Shaping a nanobody against an AbrB/MazE/SpoVT family protein

The starting design is a nanobody that lays its CDR3 loop along a strand of its target, an AbrB/MazE/SpoVT family DNA-binding domain-containing protein from a Candidatus Lokiarchaeota archaeon. All structures and binding outcomes here are computed, not measured.

Target: MKDIVFLSVDSSGVLGFSIKQNVLDTLQLKWKELIEIEIFKEYKGQASFVLLRKIRKFGSSFGVSIPKKLVKELNFKKDESLQVDLRKPS

Starting nanobody: QVQLQESGGGLVQAGGSLRLSCAASGTTISNYDMGWYRQAPGKQREWVAGITSGGSTNYADFVKGRFTISRDNAKNTVFLQMNSLKPEDTAVYYCNRNLGDEAVYLLPWGKGTQVTVSS

Folding the sequences together gives this model.
Amino acid sequence: MKDIVFLSVDSSGVLGFSIKQNVLDTLQLKWKELIEIEIFKEYKGQASFVLLRKIRKFGSSFGVSIPKKLVKELNFKKDESLQVDLRKPS
Amino acid sequence: QVQLQESGGGLVQAGGSLRLSCAASGTTISNYDMGWYRQAPGKQREWVAGITSGGSTNYADFVKGRFTISRDNAKNTVFLQMNSLKPEDTAVYYCNRNLGDEAVYLLPWGKGTQVTVSS
């Protein structure tokens, strides 16, 4: 499922984004399961890269964190928007 | 275009050994951290081993010193030496370019190589 997500920081200071419940329902994914997220941002000469992350509690909803190394390397910031493709891992 | 071709899989008895190879084309792997992953039927893909561009290695807990990842940048190739194989190691094995984190990878995947360990 293609979407635009907005980066936010949870109460523990972790940068990530929430995933809407209707997206999780459509993908047949739930808390503690893995989700595949293609992020359309240039990295190492490629137009996109893929995160494989466990769905966690994120604020009052469910979401994923972005690895801290990637946050630093790509300079991800709060309130930044990302074009993504959200998929159930095959 | 980038292609990854895994090879060296096969049928082996428990306790046996296999050496997997991953040949890359359309990219220079010396610029990347590389990883091996595996997927058993009906299960999600899991990370097995990683090697940084600088040569440092790390392994999933279930490896327990049985597997060794290595790279030959001049041949644009990554290897996985698998010793003391168990039936639980039966899976399709894939290599991939990653960000030095088991949870981040670049497309595409190769077709993988089947490893089957009989009891």

Residues are numbered sequentially along each chain, not by an antibody scheme. In CDR3, A103 and Y105 make backbone-to-backbone hydrogen bonds with the target's L52 and V50, while L99, D101, L106 and L107 rest against the target's Y43, P67, Q46 and F49, and V50, respectively. Y32 in CDR1 meets target K44. In the framework, Q39 hydrogen-bonds to the backbone of target S90, and Q44 leans on target L34.

Each mutant is built on the running best and compared with it. Swaps always name nanobody residues.

Q: N98, in CDR3, has no lasting contact with the target. What does N98D do?

A: Computed binding goes down, and the mutant cannot be placed reliably. The contacts do not explain this, though the new negative charge might disturb the loop.

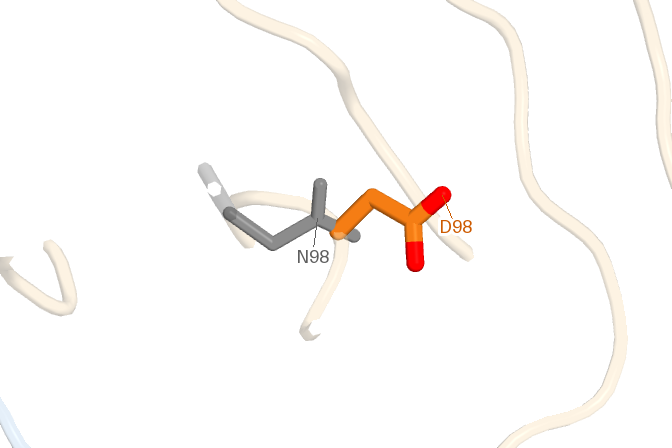
N98D overlaid on the earlier pose, with the old side chain gray and the new one orange; target residues, blue in these close-ups, are too distant to appear. Each close-up shows one of several predicted models, with close polar atoms joined by dashes; the description keeps to bonds found in a majority of the models.

Q: A103 pairs with the backbone of target L52. Y105 pairs with and packs against target V50, and hydrogen-bonds to E36. L106 lies on target Q46 and F49. What follows from A103Y, Y105W and L106F together?

A: This is a far better predicted binder and becomes the running best. The backbone pairing survives, Y103 and W105 both pack against target L52, and F106 also reaches Y43. The E36 hydrogen bond goes, as does D101's contact with P67, while the nanobody's R97 gains a hydrogen bond to target Q46. Larger rings probably cover more of the hydrophobic strand, but no single swap can take the credit.

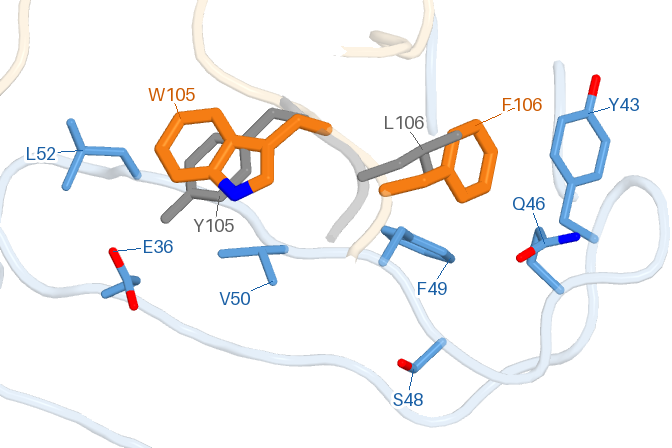
Y105W and L106F with target E36, Y43, Q46, F49, V50 and L52.

Q: L107, in CDR3, rests on target V50. How does L107M fare?

A: It is predicted to weaken binding greatly, and no dependable pose emerges. Methionine is also hydrophobic, so leucine's shape may be what matters.

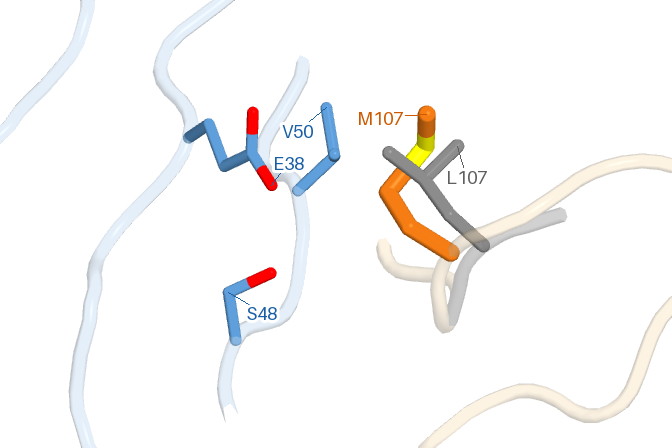
L107M with target E38, S48 and V50.

Q: Y32 packs on target K44 and hydrogen-bonds to its backbone, Y103 pairs with and covers target L52, and V104 lies against target L51 and L70. What about Y32F, Y103R and V104A?

A: Computed binding falls steeply, leaving the pose uncertain. The swaps remove a hydroxyl, trade a ring for a charge and shrink a hydrophobic side chain. Any of these could be responsible.

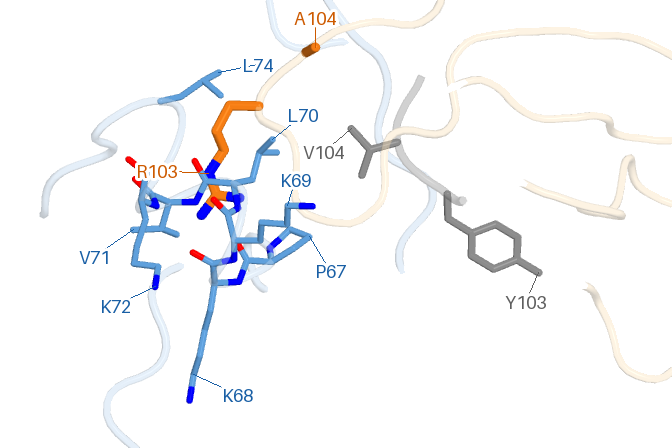
Y103R and V104A overlaid on the earlier pose, near target P67, K69, L70 and L74.

Q: F106 sits against target Y43, Q46 and F49. What happens with F106Q?

A: The swap is predicted to be very damaging, with no trustworthy placement. A flexible polar side chain is probably a poor substitute for a ring between aromatic neighbors.

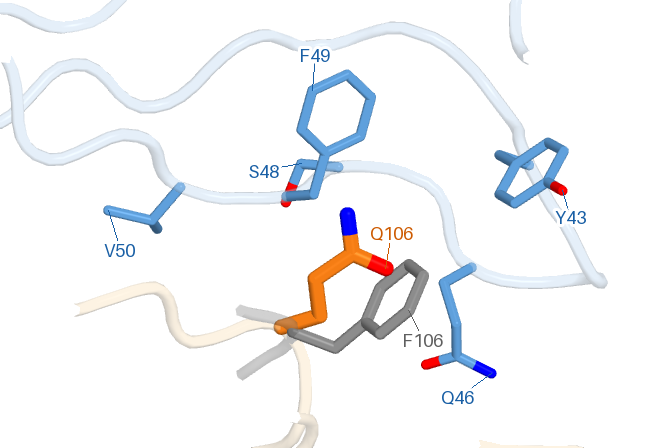
F106Q overlaid on the earlier pose, with target Y43, Q46 and F49.

Q: S53, in CDR2, makes no persistent contact with the target. What does S53T bring?

A: Computed binding goes up, and this mutant becomes the running best. T53 makes no persistent contact either, but the nanobody's V104 now packs against target F49. Any effect is presumably indirect, and the contacts do not show how it arises.

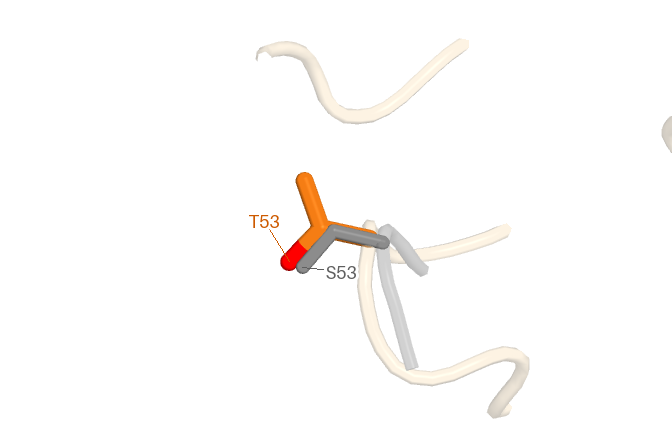
S53T, with no target residue near enough to draw.

Q: Y32 now hydrogen-bonds to target Q46 as well as K44, Y103 covers target L52, and L107 rests on target V50. How do Y32F, Y103L and L107Y perform?

A: The mutant is a poorer predicted binder. L103 keeps both the pairing and the packing with L52, but F32 only grazes K44 and Q46. Y107 leaves V50 and just brushes Q46, and V104 loses target F49. These losses plausibly add up, though their shares cannot be separated.

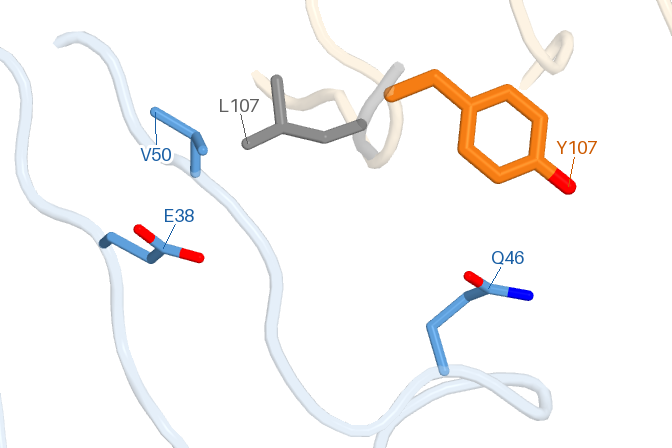
L107Y with target E38, Q46 and V50.

Q: What if L107, still on target V50, is swapped by L107R?

A: The change is computed to be highly unfavorable, and the pose is no longer reliable. Although the acidic target residues E38 and D85 are nearby, a long charged side chain seems unable to replace leucine's fit.

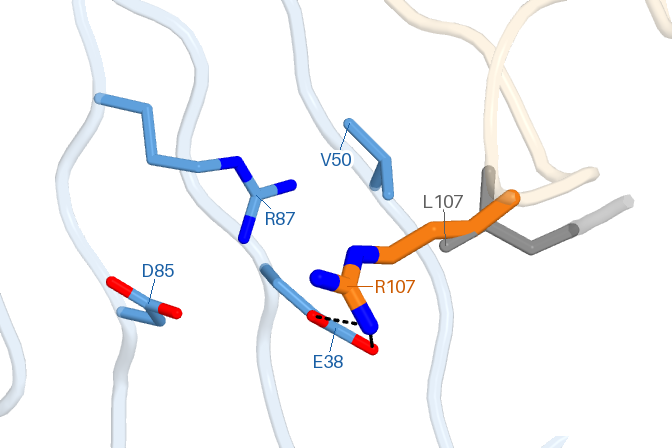
L107R with target E38, V50, D85 and R87.

Q: V104 is tucked against target F49 and L70. What is the effect of V104S?

A: Computed binding drops sharply, and the nanobody finds no clear placement. A small polar serine probably leaves this hydrophobic patch poorly covered.

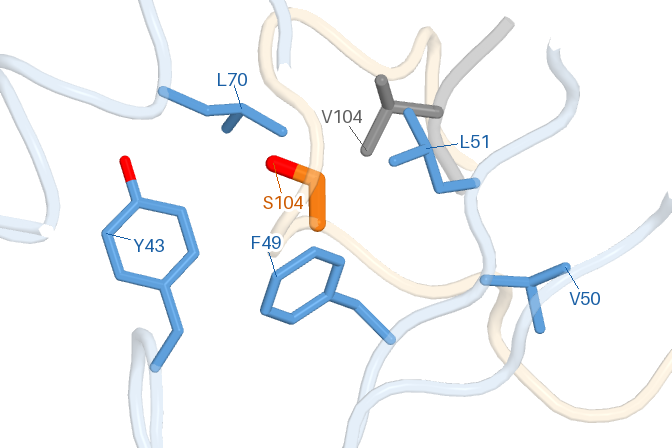
V104S overlaid on the earlier pose, with target F49, L51 and L70.

Q: And V104Y, at the same spot against target F49 and L70?

A: This is a much poorer predicted binder, again without a settled pose. Tyrosine may be too bulky. Together with serine, it suggests that the site suits a compact hydrophobic side chain.

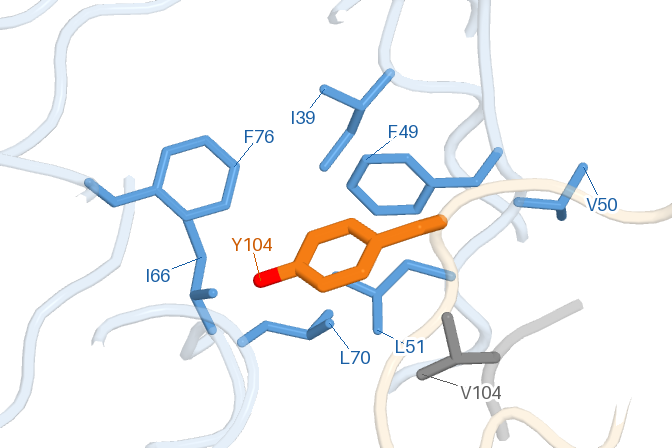
V104Y overlaid on the earlier pose, with target F49, L51, I66, L70 and F76.

Q: L99 packs against target Y43, K44 and F49, and has a backbone hydrogen bond with K69. What does L99Y do?

A: It is predicted to weaken binding severely, and no convincing pose is found. The larger ring may crowd the space beside Y43 and F49.

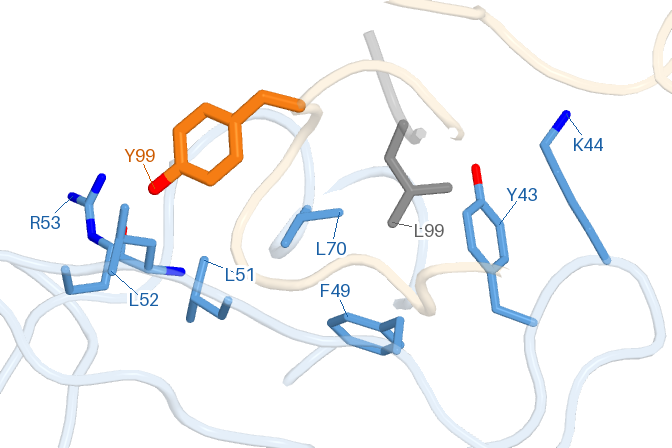
L99Y overlaid on the earlier pose, with target Y43, K44, F49 and L70.

Q: F106 touches target Y43, K44, Q46 and F49 in the running best. How does F106V compare?

A: Computed binding goes far down, with the placement in doubt. Valine is hydrophobic but probably too short to span these residues.

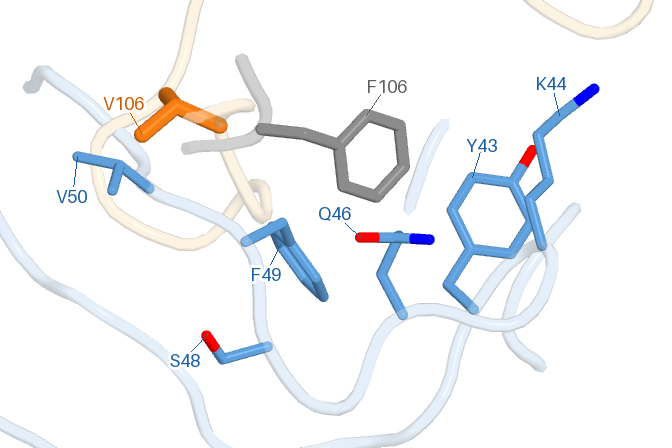
F106V overlaid on the earlier pose, with target Y43, K44, Q46 and F49.

Q: What about F106P, facing the same target residues?

A: It too is computed to be strongly unfavorable and yields no reliable pose. Proline lacks the aromatic ring, and may also distort the backbone next to the strand pairing.

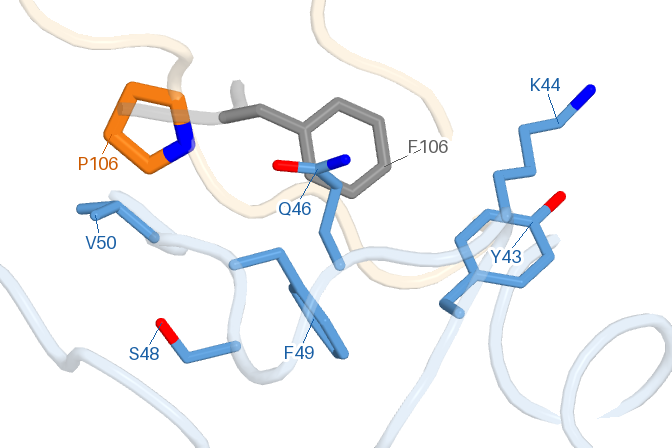
F106P overlaid on the earlier pose, with target Y43, K44, Q46 and F49.

Q: L99 still meets target Y43, K44, F49 and K69. What comes of L99T?

A: The swap is predicted to be advantageous and joins the running best. T99 gives up leucine's contacts and makes a backbone hydrogen bond with target K44. Y32 stops packing on K44, and V104 on target L70. Since computed binding rises despite less packing, a smaller residue may let the loop settle more comfortably, which would also fit the tyrosine result.

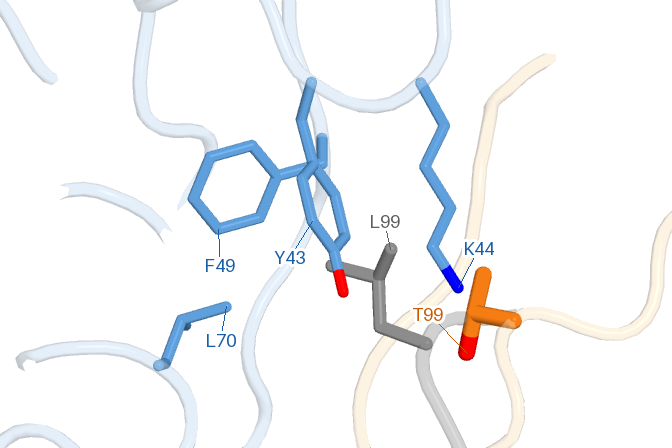
L99T with target Y43, K44, F49 and L70.

Q: L107 remains on target V50. What does L107I change?

A: It is predicted to be very damaging, and the pose becomes uncertain. Isoleucine matches leucine in size but branches nearer the backbone, which again points to shape.

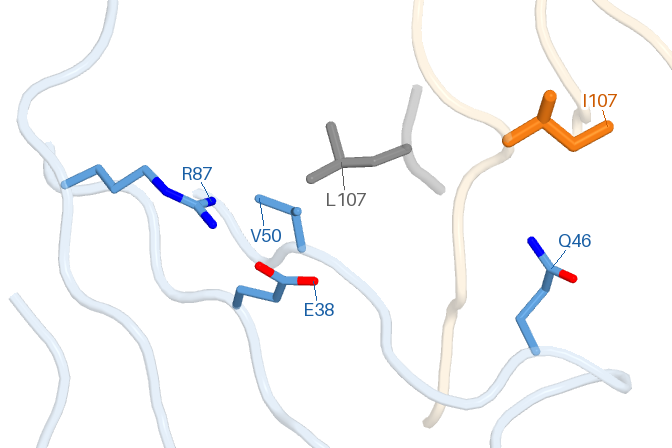
L107I overlaid on the earlier pose, with target E38, Q46, V50 and R87.

Q: R97 hydrogen-bonds to the backbone of target K44, V104 now only skims target Y43, F49, V50 and L51, and F106 packs on target Y43, Q46 and F49. What do R97S, V104W and F106Q do?

A: Computed binding falls a long way, with no dependable pose. F106Q was very unfavorable alone in an earlier design and may suffice here, so little can be said about the other swaps.

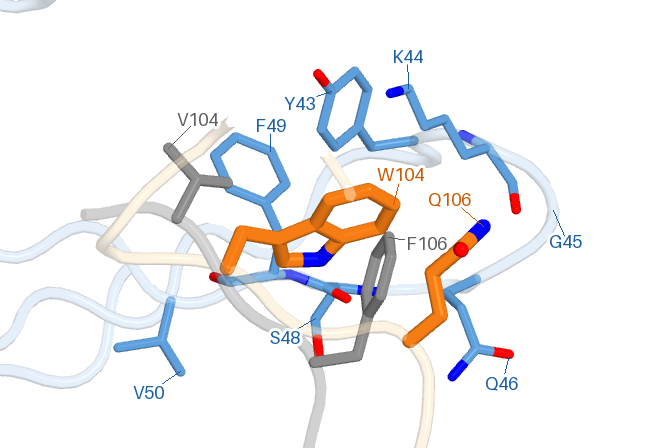
F106Q and V104W overlaid on the earlier pose, with target Y43, Q46, F49 and V50.

Q: With R97 bonded to target K44, V104 skimming the strand and L107 on target V50, how do R97Y, V104T and L107Q fare?

A: The mutant is a far poorer predicted binder. Y97 loses the K44 hydrogen bond and leans on target Q46, T104 makes only glancing contact, and Q107 still packs on V50. The lost bond, or polar groups set against hydrophobic surface, could explain the drop.

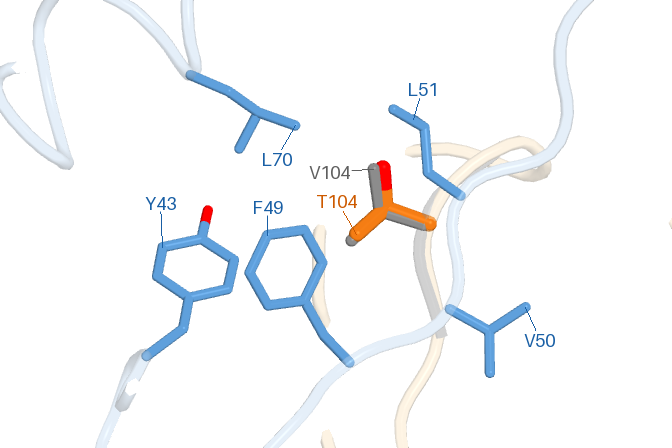
V104T with target Y43, F49, V50, L51 and L70.

Q: R97 holds the backbone of target K44, Y103 covers target L52, and L107 lies on target V50. What results from R97G, Y103G and L107M?

A: The combination is predicted to weaken binding greatly and cannot be placed with confidence. The glycines remove contacting side chains and probably loosen the loop, but L107M alone was already very unfavorable.

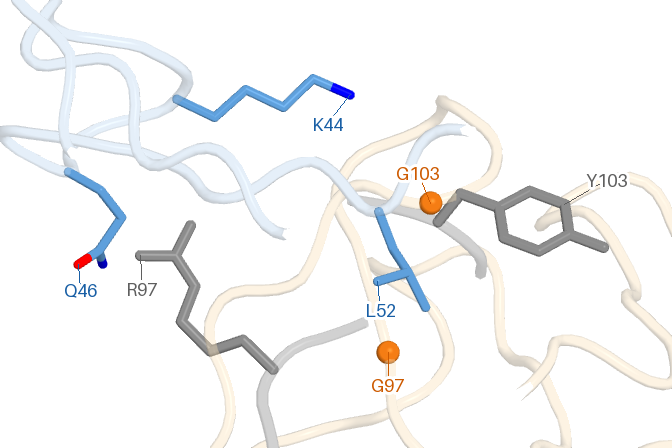
Y103G and R97G with target K44, Q46 and L52.

The overall best is the L99T mutant, which also carries S53T, A103Y, Y105W and L106F. It is a far better predicted binder than the start, and its interface is modelled with confidence.

Final nanobody: QVQLQESGGGLVQAGGSLRLSCAASGTTISNYDMGWYRQAPGKQREWVAGITTGGSTNYADFVKGRFTISRDNAKNTVFLQMNSLKPEDTAVYYCNRNTGDEYVWFLPWGKGTQVTVSS

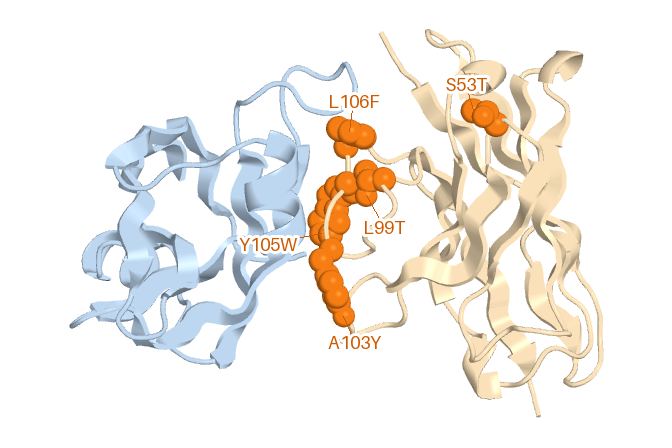
The final complex, with the target pale blue, the nanobody pale orange and the side chains changed from the start as orange spheres.

The predictions favor a CDR3 that pairs its backbone with target V50 and L52 and covers that strand with large side chains. Y103 and W105 fill this role, with W105 also packing on target E36, although they arrived together with F106. Position 106 favors an aromatic ring against target Y43, Q46 and F49, position 107 favors leucine on target V50, and position 104 appears to suit a compact hydrophobic valine.

At target K44, the models favor a small threonine at 99, beside R97, which hydrogen-bonds to the K44 backbone but was never swapped alone. Q39 keeps its untested bond to target S90, and threonine at 53 helps without direct contact. The predictions argue against aspartate at 98, tyrosine at 99, serine or tyrosine at 104, and glutamine, valine or proline at 106. At 107 they disfavor arginine and even leucine's close relatives, methionine and isoleucine.